Mutating a minibinder against chemotaxis protein CheW

Target sequence: MSTLQKEQYIELAVGQETCAIRIEEVHEIIKMLSITDIPFSRNEVKGVVNLRGKVVCVMSLRNLLGMPDEPHTRATRIVVVRYRDEFVGLIVDKVNKVTTYGEIHPPSSGQGRGREGVFMGIGQREDQLIGILKLEEILGG

Starting binder sequence: GKKEKEIEKMVDKNMVQFLNQYGFLVGPNIDVNSPEYNAFLRKALLKLAKEYVKEQKEFKKKLKEQQ

The predicted pose of the binder on its target:
Amino acid sequence: MSTLQKEQYIELAVGQETCAIRIEEVHEIIKMLSITDIPFSRNEVKGVVNLRGKVVCVMSLRNLLGMPDEPHTRATRIVVVRYRDEFVGLIVDKVNKVTTYGEIHPPSSGQGRGREGVFMGIGQREDQLIGILKLEEILGG
Amino acid sequence: GKKEKEIEKMVDKNMVQFLNQYGFLVGPNIDVNSPEYNAFLRKALLKLAKEYVKEQKEFKKKLKEQQ
């Protein structure tokens, strides 16, 4: 609690883009687990995993952002986030780092795919602009 | 047996959890309340539960062999 006076973010690689999630929303980051396919799931839903006895739904962040899947690599991770008091696993291409942003701008127009905007803010780090994901928009549909 | 009851309890709990928390992720043309979907979901969650129990048994066996 006391060590998080300035909000921290986890930067993620997804396709050719870098985006971020508030660290408060992340439960843990794990290597790929065996995924059990769920019948009739939406395309972005890859199935479920058993995380220490609990069923956790796993989704492709690429697909949620409108990108096609690619084969997994050694860098591929599942970022387990908390959403509405439950866990959802997000498959990402790579977890880059934990950081803070000096300035966070409001999203001026939708970055990424879609007209509703999937970002809650734009973090600025040096010359780079990083979209901070709005989990409610990308998971709630 | 006691293991079969444990697996059935896991599946029942996981069915309720999945439908409550993840039902909105099922495709738009599927009624999550239909008996057909529930049968498919139960089969998938039964597989997951059996794999979990098997992995727990294998993990405990490896710990004993190391000691």

Every structure and effect described here is a prediction, and none rests on a binding measurement.

The first mutant is Y22L, in the binder's first helix, where the tyrosine lies against target C57 and hydrogen-bonds to the backbone of target F87. Predicted affinity is much lower. The model cannot place this mutant reliably, perhaps because leucine has neither the tyrosine's reach nor its hydroxyl. The starting design remains the parent sequence.

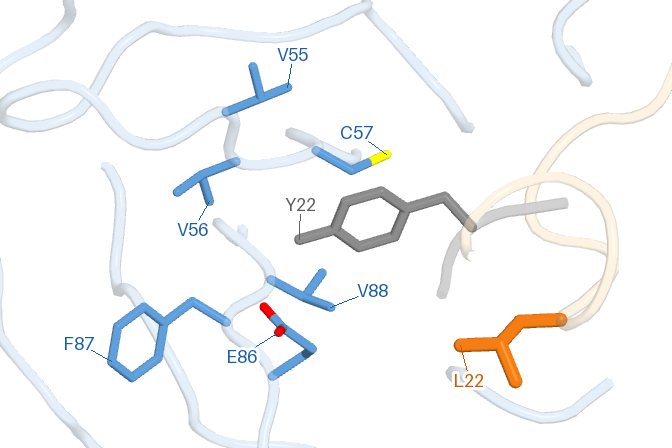
Y22L laid onto the parent's pose near target C57 and F87, with the old side chain gray, the new one orange and target residues blue. Dashes in these pictures mark polar contacts in a single prediction; the text follows the consensus of the predictions, so the two can differ.

Q17G removes a first-helix side chain that hydrogen-bonds to the backbone of target V55. The modelled interaction is essentially unchanged. Glycine makes no lasting contact, while binder Q21 gains a hydrogen bond to target E86 and binder L48 meets target T36. The glutamine's bond seems dispensable or compensated, but the mutation is not kept.

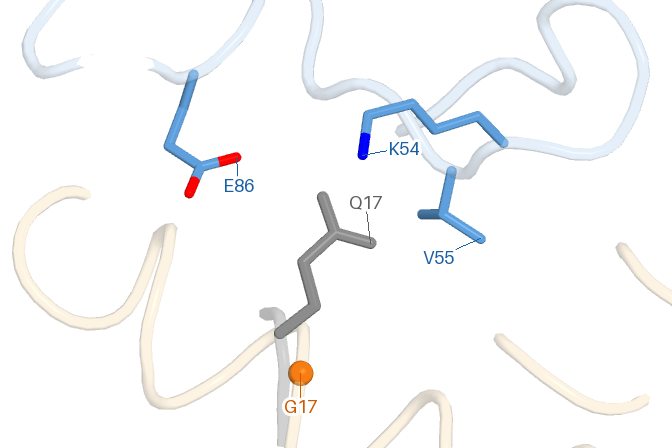
Q17G with target K54, V55 and E86.

Y22F, I30S and Y37F come together. Besides Y22, they alter loop residue I30, which touches target F40, and second-helix Y37, which rests on target P39. Predicted affinity is lower, and the binding position becomes uncertain. Removing tyrosine hydroxyls or a nonpolar loop contact could be responsible. The parent stays.

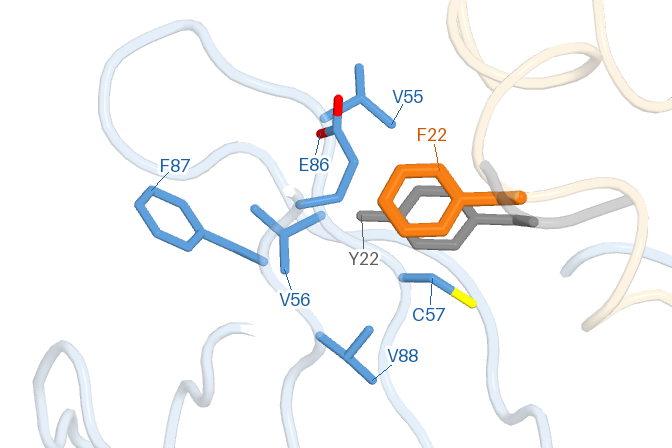
Y22F near target C57, F87 and V88.

The next mutant combines F18P, Y37H and L48I. In the parent, F18 contacts target I38 and V48, Y37 contacts target P39, and L48 contacts target V49, N50 and V55. The modelled interaction gets far weaker, with no dependable placement, and the set is dropped. Proline inside the first helix is a plausible cause, though it is not tested alone.

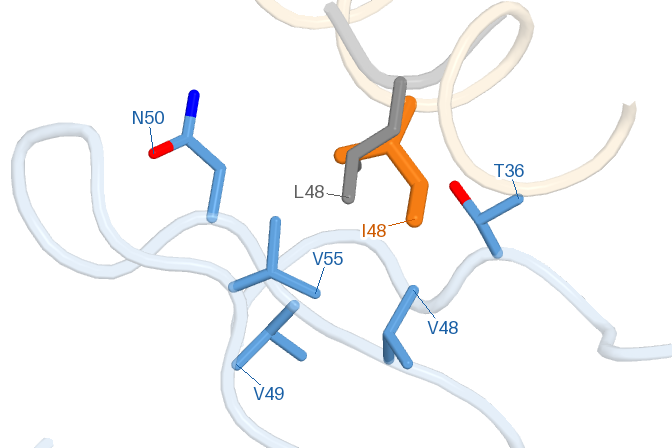
L48I beside target V49, N50 and V55.

G27R adds a long side chain to the binder's loop, where glycine only grazes target S41. Predicted affinity is higher. R27 lies against target F40 and S41, forms a backbone-to-backbone hydrogen bond with F40, and bonds to the backbone of S41. Elsewhere, binder Q21 bonds to target E86, binder Y52 bonds to the backbone of target G53, and binder L48 reaches target T36. The arginine probably helps fasten the two loops together, and this mutant becomes the parent sequence.

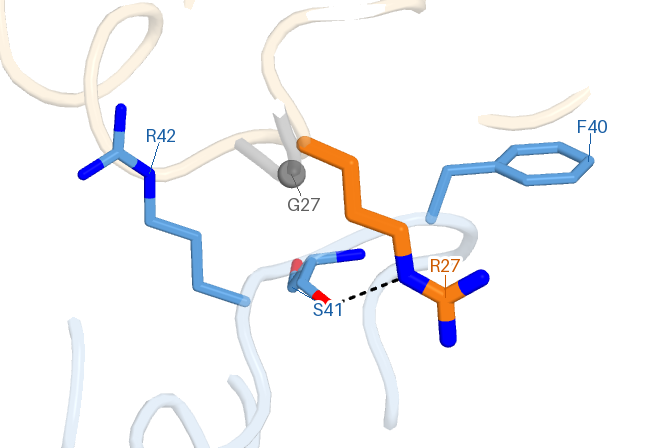
G27R with target F40, S41 and R42.

Y52I replaces a second-helix tyrosine that touches target N50, R52 and G53 and hydrogen-bonds to the G53 backbone. The modelled interaction gets stronger. Isoleucine retains contact with N50 and G53, binder E55 gains a hydrogen bond to target N50, and binder L45 meets target I38, although binder L48 leaves target T36, V48 and V49. The smaller side chain may let the helix settle more favorably. Y52I joins G27R in the parent.

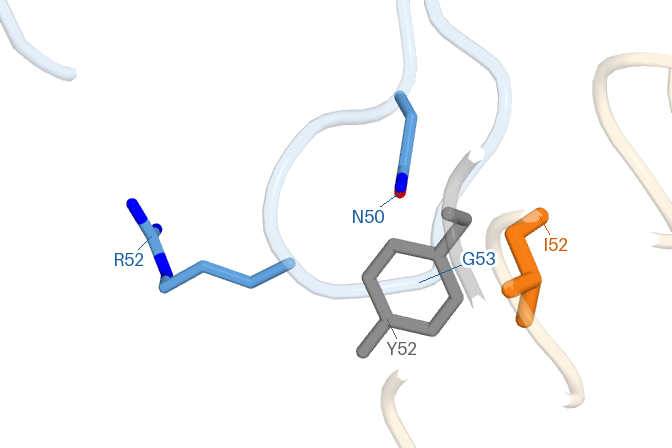
Y52I with target N50, R52 and G53.

Y37L changes a second-helix ring that now sits against target F40. Predicted affinity falls sharply, and no reliable complex emerges. Leucine is also hydrophobic, so the ring's shape or its hydroxyl probably matters. Y37 is retained.

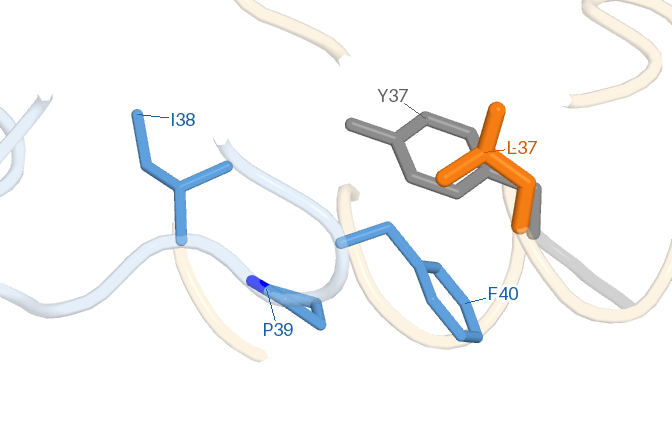
Y37L near target I38, P39 and F40.

I30L moves a branch on the loop side chain that contacts target F40. The result is a much weaker modelled interaction. Leucine still touches F40, but binder V26 no longer does, and the backbone of binder F24 loses its hydrogen bond to target R42. Isoleucine's shape may hold the surrounding loop in place, and the parent keeps it.

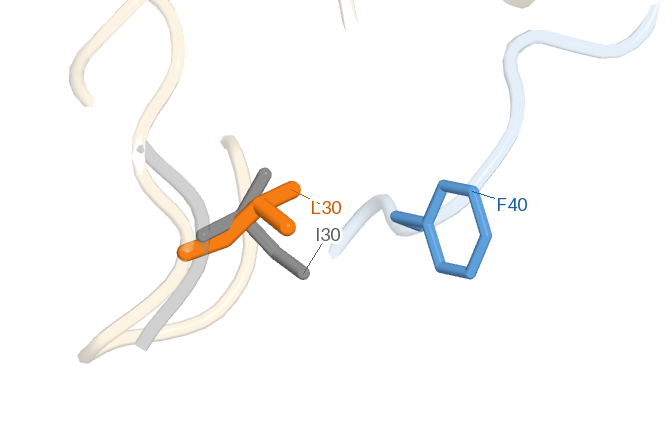
I30L beside target F40.

A44H enlarges a second-helix alanine that only brushes target T36 through P39. Predicted affinity is far lower. Histidine contacts target D37 and P39, and binder Y37 gains contact and a hydrogen bond with P39, but binder L45 loses target I38. Despite the added contacts, the bulk may wedge the helix away from its preferred position. The mutation is discarded.

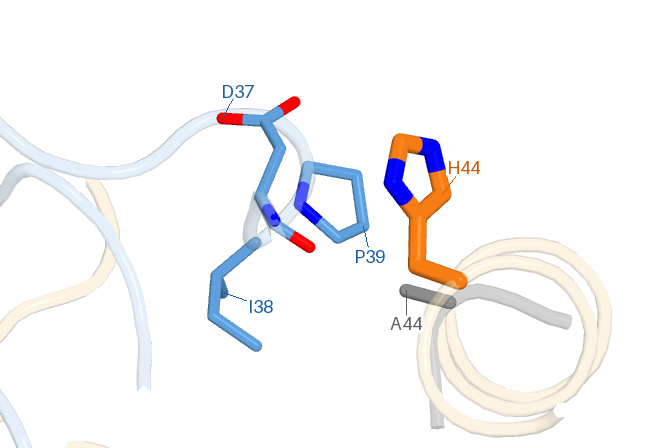
A44H with target D37, I38 and P39.

Y22F, L25V and L45F are combined next. Y22 now touches target V56 and C57 and bonds to the backbones of C57 and F87. L25, in the same helix, contacts target V45, C57 and M59 and shares a backbone hydrogen bond with R42, while L45 touches target I38. The modelled interaction weakens greatly. F22 touches target C57 and V88 without the hydrogen bonds, V25 no longer reaches C57 or M59, and F45 adds target V55. The losses at 22 and 25 are both reasonable suspects, and the parent is unchanged.

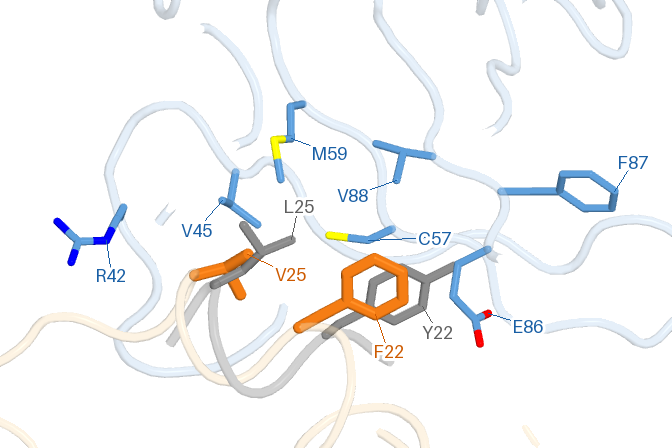
L25V and Y22F among target V45, C57, M59, F87 and V88.

Another mutant carries N14H, L48N and I52V. First-helix N14 touches target V55, L48 touches target N50 and V55, and I52 touches target N50 and G53. Predicted affinity is much lower. H14 adds a hydrogen bond to the backbone of target G53, but N48 trades its contacts for target T36, and V52 keeps only N50. The binder also loses its F24 bond to target R42 and its L45 contact with target I38. Reduced nonpolar coverage may outweigh the new bond, and none of the mutations is adopted.

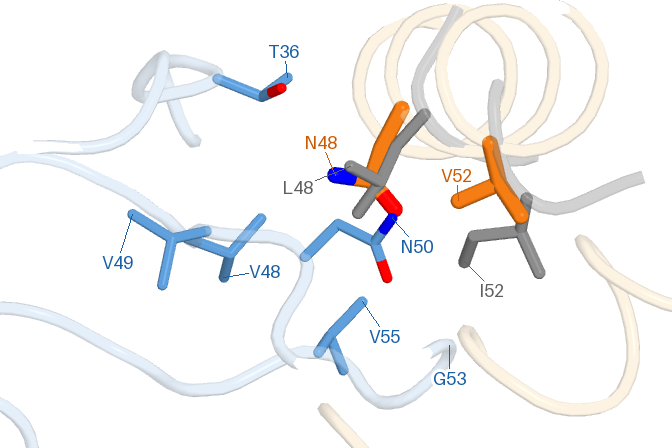
L48N and I52V near target T36, N50, G53 and V55.

N14R, Y37E and A44L alter binder residues that, respectively, touch target V55, touch target F40 and skim target T36 through P39. The modelled interaction is far weaker, and the binder has no trustworthy position. Losing the ring at 37 and enlarging 44 both echo earlier single mutants, but the contributions cannot be separated. The parent stands.

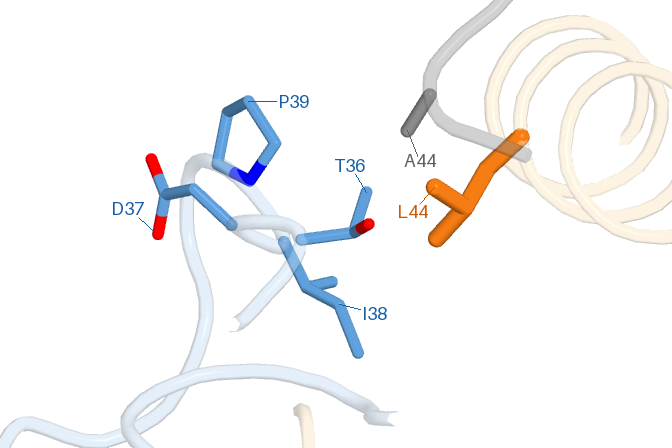
A44L beside target T36, D37, I38 and P39.

Y22V puts a short, branched residue in place of the tyrosine that spans target V56, C57 and F87. Predicted affinity drops steeply, leaving the complex ill-defined. Like leucine, valine offers no side-chain hydrogen bond, and it is also poorly suited to a helix. Y22 stays.

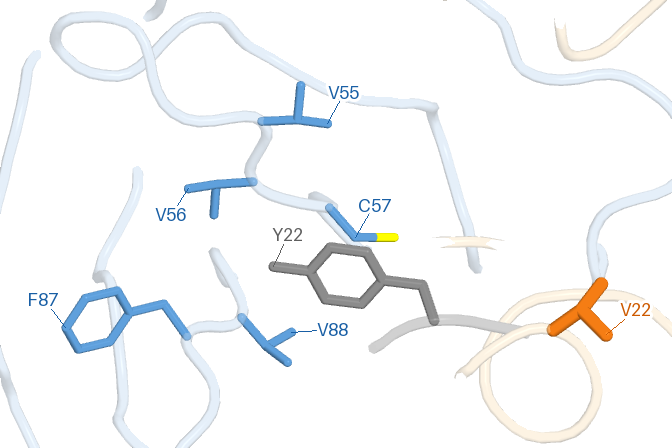
Y22V laid onto the parent's pose near target V56, C57 and F87.

F24I changes a first-helix residue whose backbone hydrogen-bonds to target R42, and whose ring touched target L139 in the starting design. The modelled interaction gets much weaker, with no convincing placement. A backbone bond alone does not explain this; branching close to the backbone may disturb the end of the helix. The mutation is set aside.

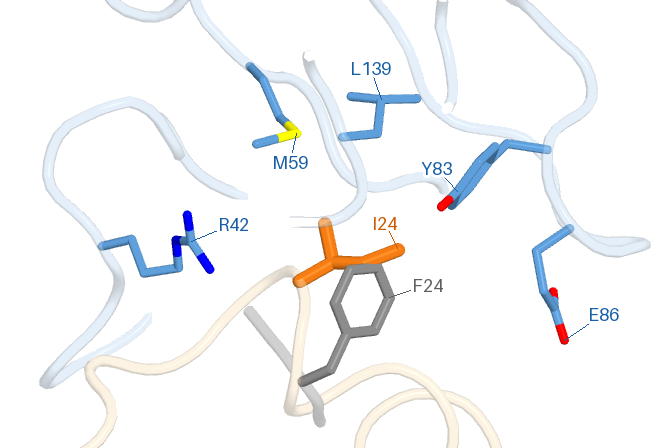
F24I with target R42, M59 and L139.

F18W, Y22H and L41K change the ring against target I38 and V48, the tyrosine bonded to target C57 and F87, and a second-helix leucine against target I38. Predicted affinity is far lower, and the model finds no dependable arrangement. Crowding at 18, shorter reach at 22 or a charge beside I38 could each contribute. The parent is retained.

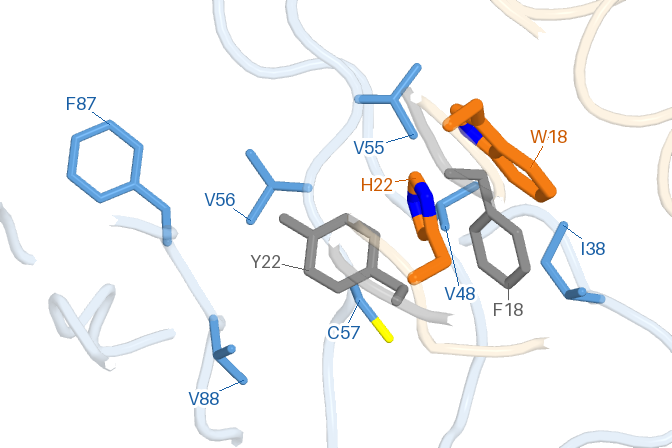
Y22H and F18W laid onto the parent's pose near target I38, V48, C57 and F87.

F24Y, F40I and K50R are made together. The backbone of F24 bonds to target R42; in the second helix, binder F40 touches target F40, and K50 has no persistent target contact. The modelled interaction gets stronger. Y24 preserves the backbone bond, I40 touches target P39 as well as F40, and R50 still makes no lasting contact. A better fit against the target loop is possible, but no single mutation can be credited. All three are carried forward.

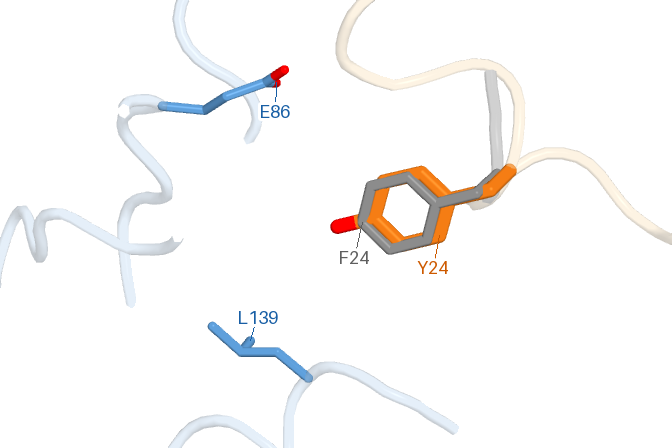
F24Y near target E86 and L139.

This mutant is the best design overall. With G27R, Y52I, F24Y, F40I and K50R, it has much higher predicted affinity than the starting design, and its interface is modelled with confidence.

Final binder sequence: GKKEKEIEKMVDKNMVQFLNQYGYLVRPNIDVNSPEYNAILRKALLKLAREIVKEQKEFKKKLKEQQ

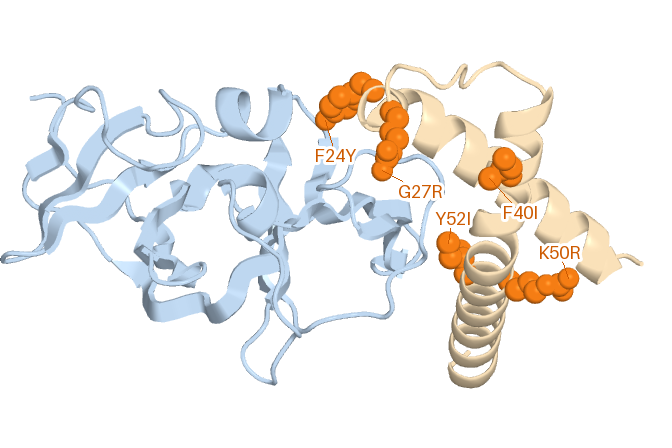
The whole final complex, with the target pale blue, the binder pale orange and side chains that differ from the start as orange spheres.

The predictions favor a binder that covers CheW's nonpolar strand surface while holding the loop from I38 to R42. On the strands, they favor tyrosine at binder position 22, bonded to the backbones of target C57 and F87. F18, L25, L41, L45 and L48 supply nonpolar contacts around it, although these are only changed in combinations. At binder 52, isoleucine is preferred to tyrosine beside target N50 and G53, whereas the Q17 side chain appears optional.

Along the target loop, the predictions favor arginine at binder 27, isoleucine at 30 and tyrosine at 37, all gathered around target F40, with an aromatic residue at 24 and a small one at 44. Isoleucine at binder 40 fits the best design, though its own effect is unknown. They argue against aliphatic replacements at 22, 24 and 37, leucine at 30 and added bulk at 44, even where that bulk creates new contacts.